The binder covers a mostly helical surface of a DjlA N-terminal domain-containing co-chaperone protein from Opitutaceae, where hydrophobic side chains lie among polar and charged ones. It is a 65-residue minibinder that meets this surface chiefly with its second helix. Every structure and effect described here comes from computer prediction, and no binding has been measured.

Target sequence: MSFRKVEKPKAPLPQKEREAIVDLLHLCLYADAHIALNEGEVVSDLVETIGWDTNLSFSSYESKSIAAARAAKESPAAKQEFLSFAAERLQTKESQTLALDVCKRLFYADGSTAENESALLAEIRAALKK

Starting binder sequence: MSEYERIVEEVREEVKTVSDNMLPFMLVASYIIIDKGKEEGDKGLELMAMKALSVVEAEIARREQ

Computed backbone of the complex, before any changes:
Amino acid sequence: MSFRKVEKPKAPLPQKEREAIVDLLHLCLYADAHIALNEGEVVSDLVETIGWDTNLSFSSYESKSIAAARAAKESPAAKQEFLSFAAERLQTKESQTLALDVCKRLFYADGSTAENESALLAEIRAALKK
Amino acid sequence: MSEYERIVEEVREEVKTVSDNMLPFMLVASYIIIDKGKEEGDKGLELMAMKALSVVEAEIARREQ
Repeated sequence: MSFRKVEKPKAPLPQKEREAIVDLLHLCLYADAHIALNEGEVVSDLVETIGWDTNLSFSSYESKSIAAARAAKESPAAKQEFLSFAAERLQTKESQTLALDVCKRLFYADGSTAENESALLAEIRAALKK
Repeated sequence: MSEYERIVEEVREEVKTVSDNMLPFMLVASYIIIDKGKEEGDKGLELMAMKALSVVEAEIARREQ
């Protein structure tokens, strides 16, 4: 598999959409339960590509997002609520495609094709259609 | 020096030079490993990851000041 950077959006995404993509990133990392250096490259590339509102602390949002992803892992209901909120913020096909591409690249980065990762991608796709 | 203490020292050195964009990954990875240690009952792993988390958080704060 050849390395490829995440495609940069044509215009800066609204801050809410950037936050939703970060939320999905963390959910996918937690679902995998594997940590590999290749995943660090995917995360770093995403952060560089989407940028952040200079008036807001990324690390503060990241801490909240990690806590939400940890809570989403605790029950199917919490996961659906997390996914619904992410989908609500991702308003365009461009942002939805970017979110899905990031999740796919995380799963490829660790070399896993586990059934739980395929199921999570399907859940994310379903949430985004609505 | 134990393997876990060695890993924490490696994290202390690594955060001095990693790019700004790698710190987000190190932060979430620390939380995942803490939770893995709790789930598996591996207290040494949990403690190591908590120390790594503290190191990463300190460097993030230093860069944001």

Each design makes one or more replacements in the parent, the best binder so far.

Might tyrosine in place of Met22 weaken the binder? No, it is predicted to bind more strongly. Methionine, on the second helix, rests against the target's Gly40 and Ser44, while tyrosine concentrates on Gly40. Glycine leaves the helix backbone exposed, which may suit a flat ring. This design becomes the parent.

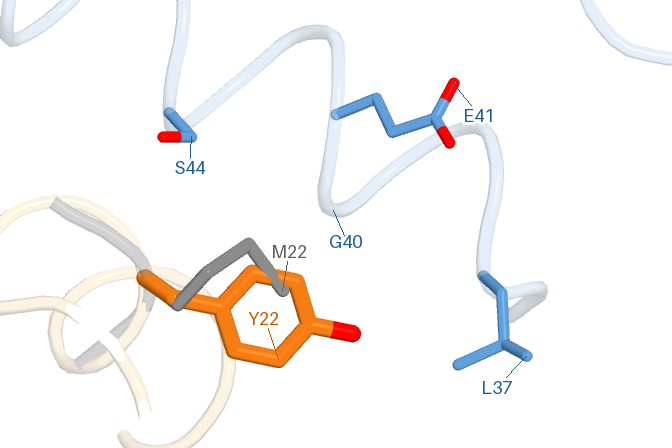
Tyrosine in place of Met22 near the target's Gly40 and Ser44, with the old side chain gray, the new one orange and target residues blue. These views use one predicted model apiece and draw its polar contacts as dashes; some don't hold up in repeat predictions, and the text doesn't count them.

Does alanine in place of Val28 improve binding? No, predicted binding is far worse. Valine sits mid-interface against the target's His26, Leu29 and Ile66, and with alanine no reliable bound arrangement emerges. A lone methyl group is probably too small to fill this spot.

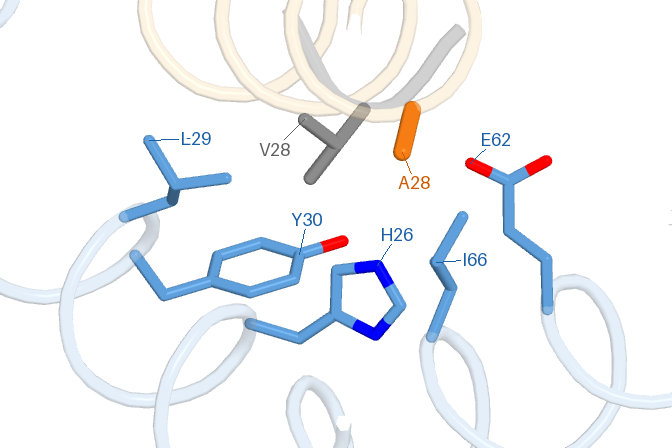
Alanine in place of Val28, with the target's His26, Leu29 and Ile66.

Is the design with leucine in place of Pro24 worse than the parent? No, the two are predicted to be about equivalent. Proline touches the target's Val47 and Phe58, whereas leucine reaches Phe58, Ser59 and Glu62. The binder's Phe25 and Ile32 meanwhile lose the target's Ile35, so gains and losses may cancel. The parent stays.

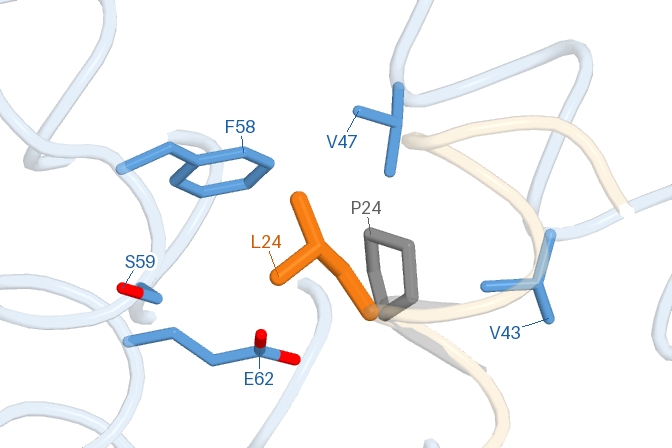
Leucine in place of Pro24, with the target's Val47, Phe58, Ser59 and Glu62.

Does phenylalanine in place of Pro24 do anything to binding? Yes, it strengthens predicted binding. The ring meets the same target residues as leucine did, but its broad face presumably covers them better. The binder's Asn21 also gains a hydrogen bond to the target's Glu48. This is the new parent.

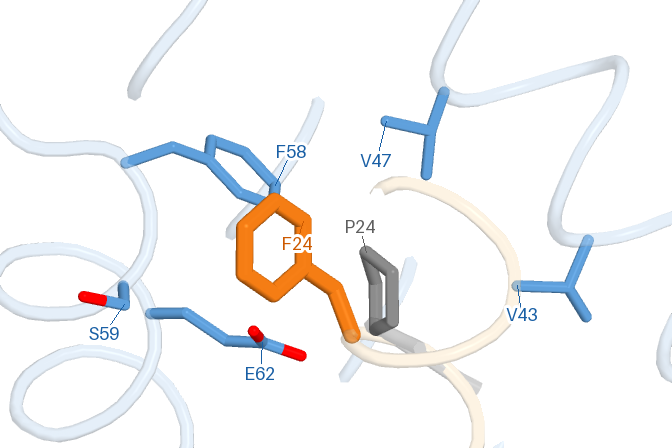
Phenylalanine in place of Pro24, with the target's Val47, Phe58, Ser59 and Glu62.

Could arginine in place of the binder's Glu39 make it a weaker binder? Yes, much weaker in the prediction. Glutamate forms a salt bridge with the target's Lys73, and the arginine design finds no convincing way to dock. Bringing two positive charges together is a likely cause.

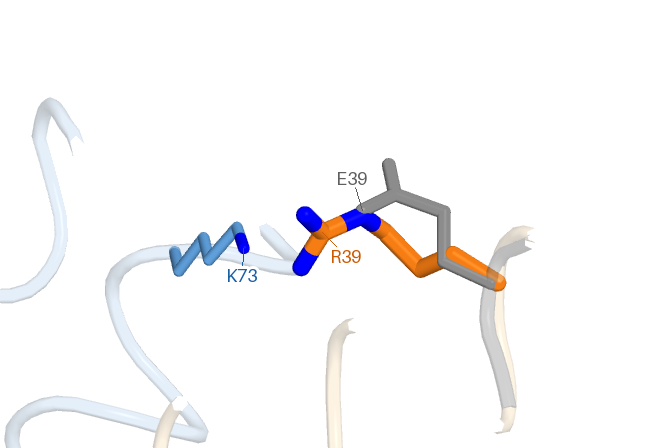
Arginine in place of the binder's Glu39, laid onto the parent's pose beside the target's Lys73.

Does alanine in place of Ser19 help the binder hold on? No, it is expected to bind worse. This loop serine only grazes the target's Ser44, and alanine makes no lasting contact. The effect may be indirect, since the binder's Asn21 loses its hydrogen bond to the target's Glu48 and Tyr22 leaves the target's Glu41.

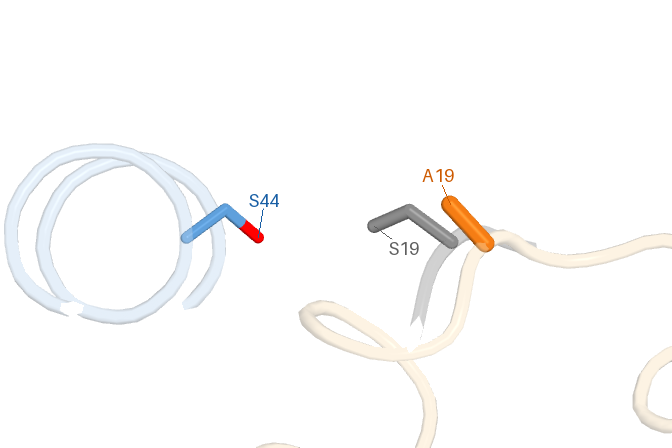
Alanine in place of Ser19, near the target's Ser44.

Does histidine in place of Val28 leave the design worse than the parent? Yes, far worse in the model, with no dependable placement on the target. A bulkier, polar ring probably fits poorly where valine nestles among the target's His26, Leu29 and Ile66.

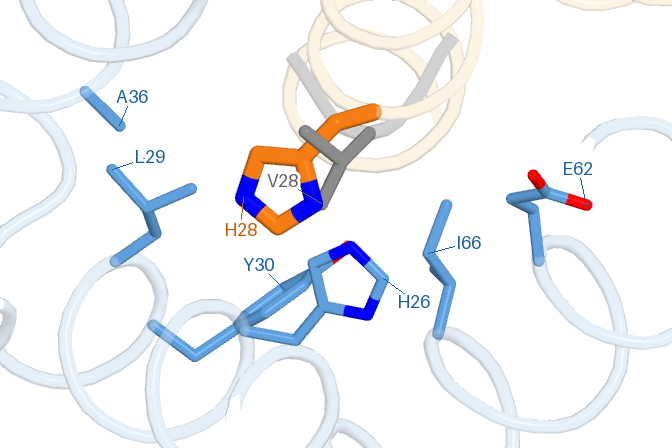
Histidine in place of Val28, with the target's His26, Leu29 and Ile66.

Does arginine in place of Tyr22 affect binding at all? Yes, it greatly weakens predicted binding. In the current parent, tyrosine lies against the target's Gly40, Glu41 and Ser44. Arginine merely brushes them and forms no salt bridge with Glu41, suggesting that close coverage matters more here than opposite charge.

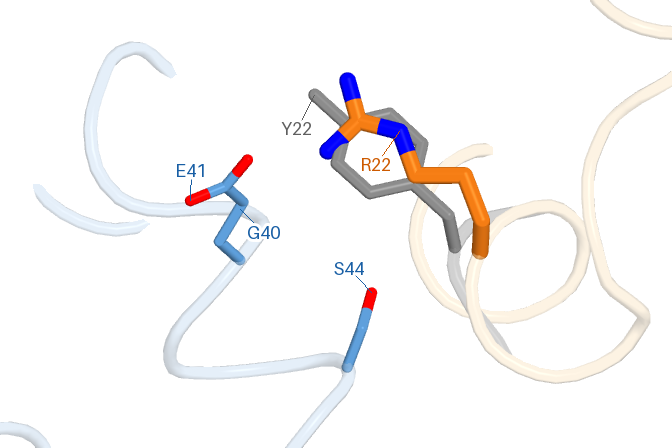
Arginine in place of Tyr22, with the target's Gly40, Glu41 and Ser44.

Might asparagine in place of Tyr22, methionine in place of Phe25 and phenylalanine in place of Tyr31 together weaken the binder? Yes, it is predicted to be much weaker. Asparagine hardly reaches the target's Gly40. Methionine keeps Gly40 and gains Leu29, but gives up the target's Ala36, Leu37 and Val43. Phenylalanine keeps the target's Arg70 while exchanging Ile66 for Tyr30. The whole binder shifts, and no single replacement can be blamed.

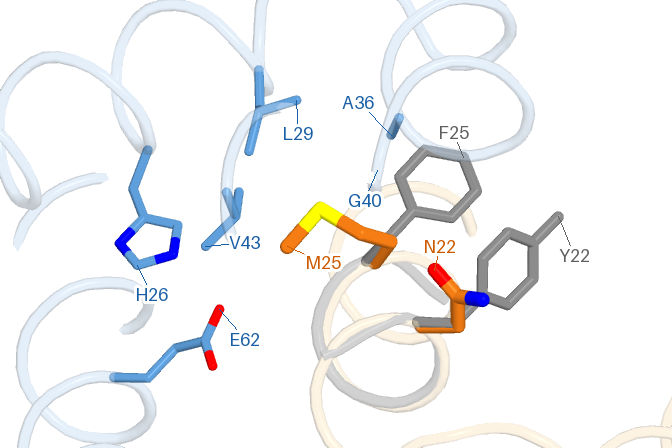
Methionine in place of Phe25 and asparagine in place of Tyr22 near the target's Leu29, Gly40 and Val43, with the old binder laid onto the new pose.

Do serine in place of Phe24, valine in place of Phe25 and tyrosine in place of Asp35 improve binding? No, computed binding is far worse, and the docking becomes uncertain. Two large rings leave the interface, along with aspartate's hydrogen bond to the target's Tyr30 and salt bridge to its Arg70. Any of these losses could contribute.

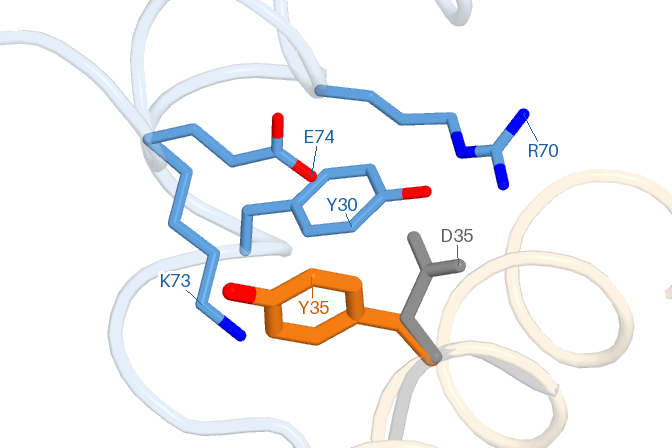
Tyrosine in place of Asp35, laid onto the parent's pose near the target's Tyr30 and Arg70.

Is the design with isoleucine in place of Val28 worse than the parent? No, their predicted binding is about equal. Isoleucine keeps the target's His26, Leu29 and Ile66 and adds Tyr30. Branched and hydrophobic like valine, it seems to fit without offering an advantage, so valine stays.

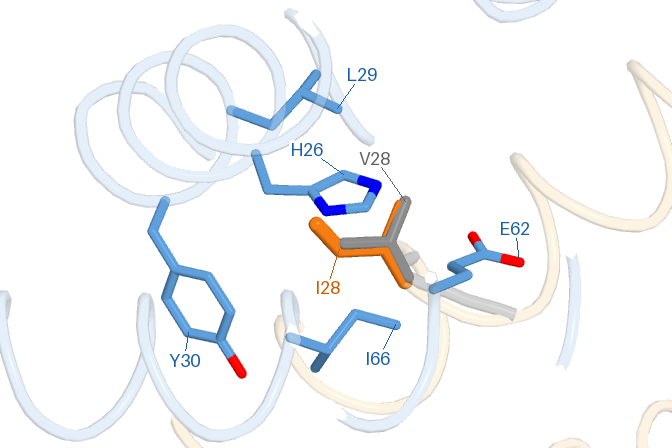
Isoleucine in place of Val28, with the target's His26, Leu29, Tyr30 and Ile66.

Does leucine in place of Tyr31 make any difference? Yes, it sharply weakens modelled binding. Tyrosine rests on the target's Ile66 and Arg70, while leucine only skims Tyr30 and Ile66. Hydrophobicity alone seems insufficient without the ring's reach and flat face.

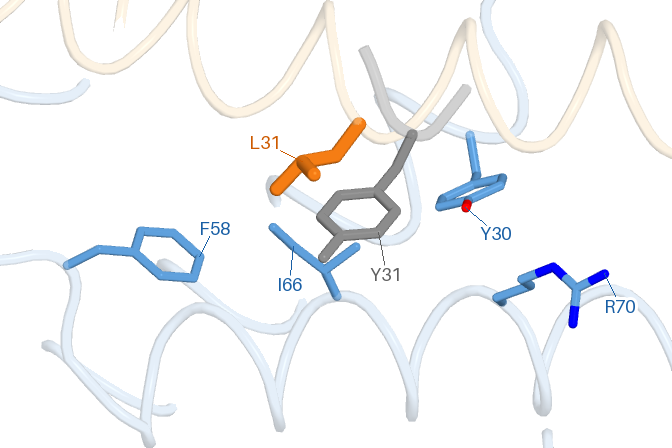
Leucine in place of Tyr31, with the target's Tyr30, Ile66 and Arg70.

Could arginine in place of Leu27, leucine in place of the binder's Glu39 and glycine in place of Ala49 make a weaker binder? No, a stronger one is predicted. Leu27 leans on the target's Glu62 and Ile66; arginine instead forms a salt bridge with Glu62 and hydrogen bonds to Ser63 and to both the side chain and backbone of Ser59. Leu39 gives up the bridge to the target's Lys73, and position 49, in the third helix, has no steady target contact before or after. The arginine network is a plausible source of the gain, though it is not tested alone. All three replacements pass into the new parent.

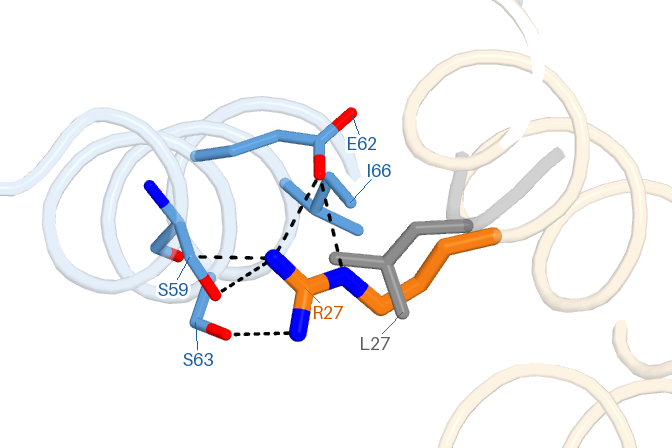
Arginine in place of Leu27, with the target's Ser59, Glu62, Ser63 and Ile66.

Does tyrosine in place of Phe24 make binding better? No, predicted binding stays about the same. Both rings cover the target's Phe58, Ser59 and Glu62, and the added hydroxyl finds no hydrogen bond to the target. Phenylalanine is retained.

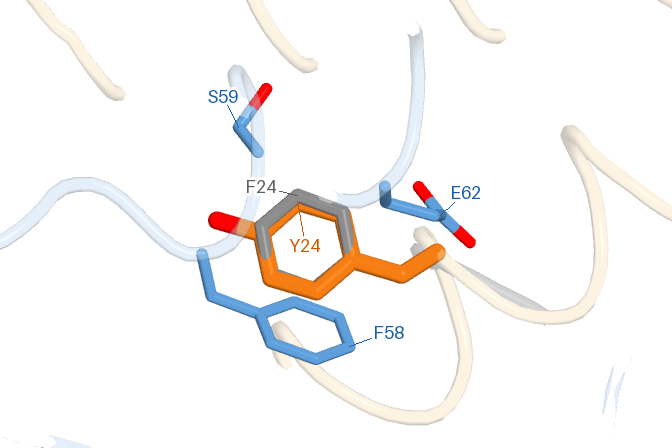
Tyrosine in place of Phe24, with the target's Phe58, Ser59 and Glu62.

Is the design with asparagine in place of Phe24 worse than the parent? Yes, it is predicted to be far worse. Asparagine still touches the target's Phe58 and Glu62 but loses Ser59, and the binder's Arg27 loses its salt bridge to Glu62. The ring may both bury surface and help position that arginine.

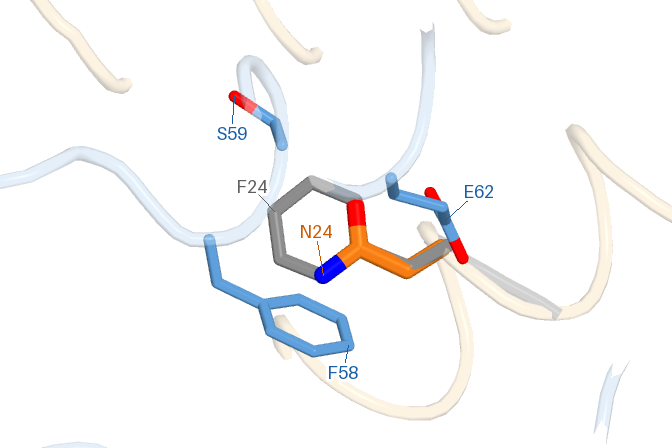
Asparagine in place of Phe24, with the target's Phe58, Ser59 and Glu62.

Does leucine in place of Ile32 change binding at all? Yes, it weakens it in the prediction. Both isomers touch the target's Leu29 and Tyr30, so the contacts do not explain the difference.

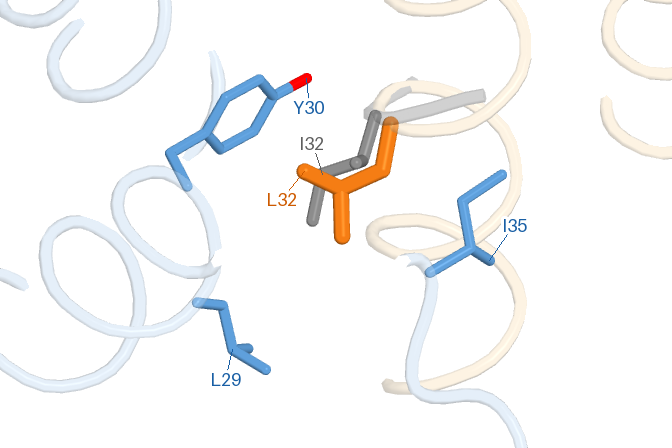
Leucine in place of Ile32, with the target's Leu29 and Tyr30.

Might phenylalanine in place of Ile32 weaken the binder? Yes, weaker binding is predicted. The new residue keeps the target's Tyr30, adding a backbone hydrogen bond there, but trades Leu29 for Ile35. The binder's Val28 also slips off the target's His26, so the larger ring may disturb the central fit.

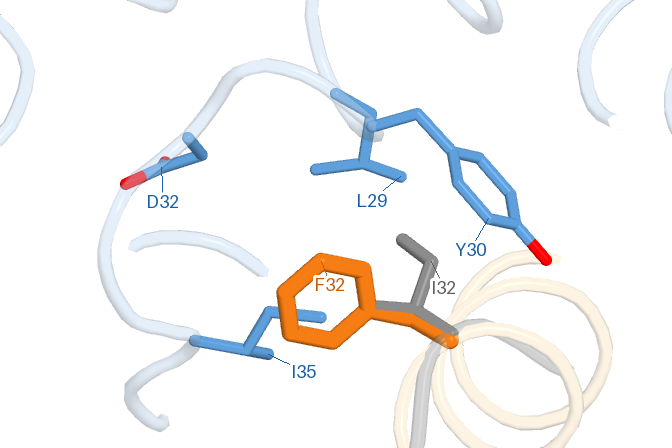
Phenylalanine in place of Ile32, with the target's Leu29, Tyr30 and Ile35.

Do asparagine in place of Phe24, asparagine in place of Phe25 and methionine in place of Val28 improve binding? No, predicted binding is far worse, with no trustworthy bound arrangement. Asn24 is already very costly alone. Removing the ring that covers the target's Glu39, Gly40 and Val43 and lengthening the central side chain may add harm, but their shares cannot be separated.

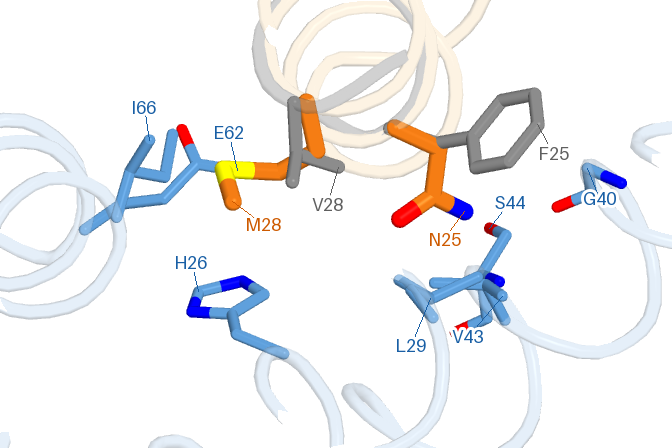
Asparagine in place of Phe25 and methionine in place of Val28, laid onto the parent's pose near the target's His26, Leu29, Gly40 and Val43.

The best design overall carries Tyr22, Phe24, Arg27, Leu39 and Gly49. It is predicted to bind far better than the starting binder, and its interface is modelled with confidence.

Final binder sequence: MSEYERIVEEVREEVKTVSDNYLFFMRVASYIIIDKGKLEGDKGLELMGMKALSVVEAEIARREQ

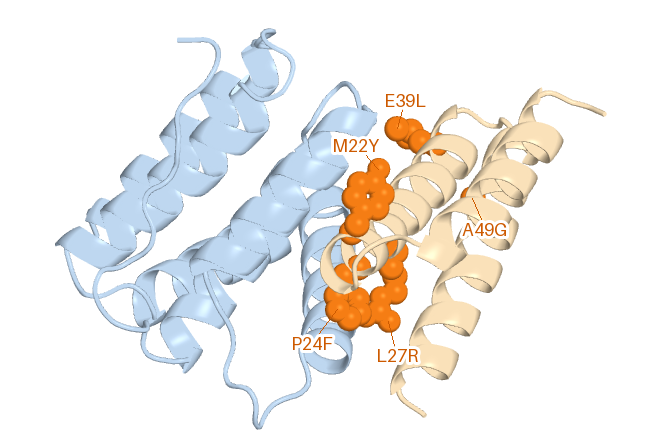
The whole final complex, with the target pale blue, the binder pale orange and the side chains that differ from the start as orange spheres.

For this target, the predictions favor a helix with a snug hydrophobic center flanked by aromatic rings. The center is valine or isoleucine at binder position 28, against the target's His26, Leu29 and Ile66, with isoleucine at 32 against Leu29 and Tyr30. The rings are tyrosine at 22 over the target's Gly40, phenylalanine or tyrosine at 24 beside Phe58, and tyrosine at 31 on Ile66 and Arg70. The binder's Phe25 covers the target's Gly40 and Val43, although it is only ever replaced in combination.

With the same caveat, the best design pairs Arg27 with the target's Ser59, Glu62 and Ser63, and Asp35 with the target's Tyr30 and Arg70. The predictions argue against alanine or histidine at binder position 28, arginine at 22, asparagine at 24, leucine at 31, leucine or phenylalanine at 32, and alanine at 19. At 39, the salt bridge appears dispensable, but a positive charge facing the target's Lys73 is best avoided.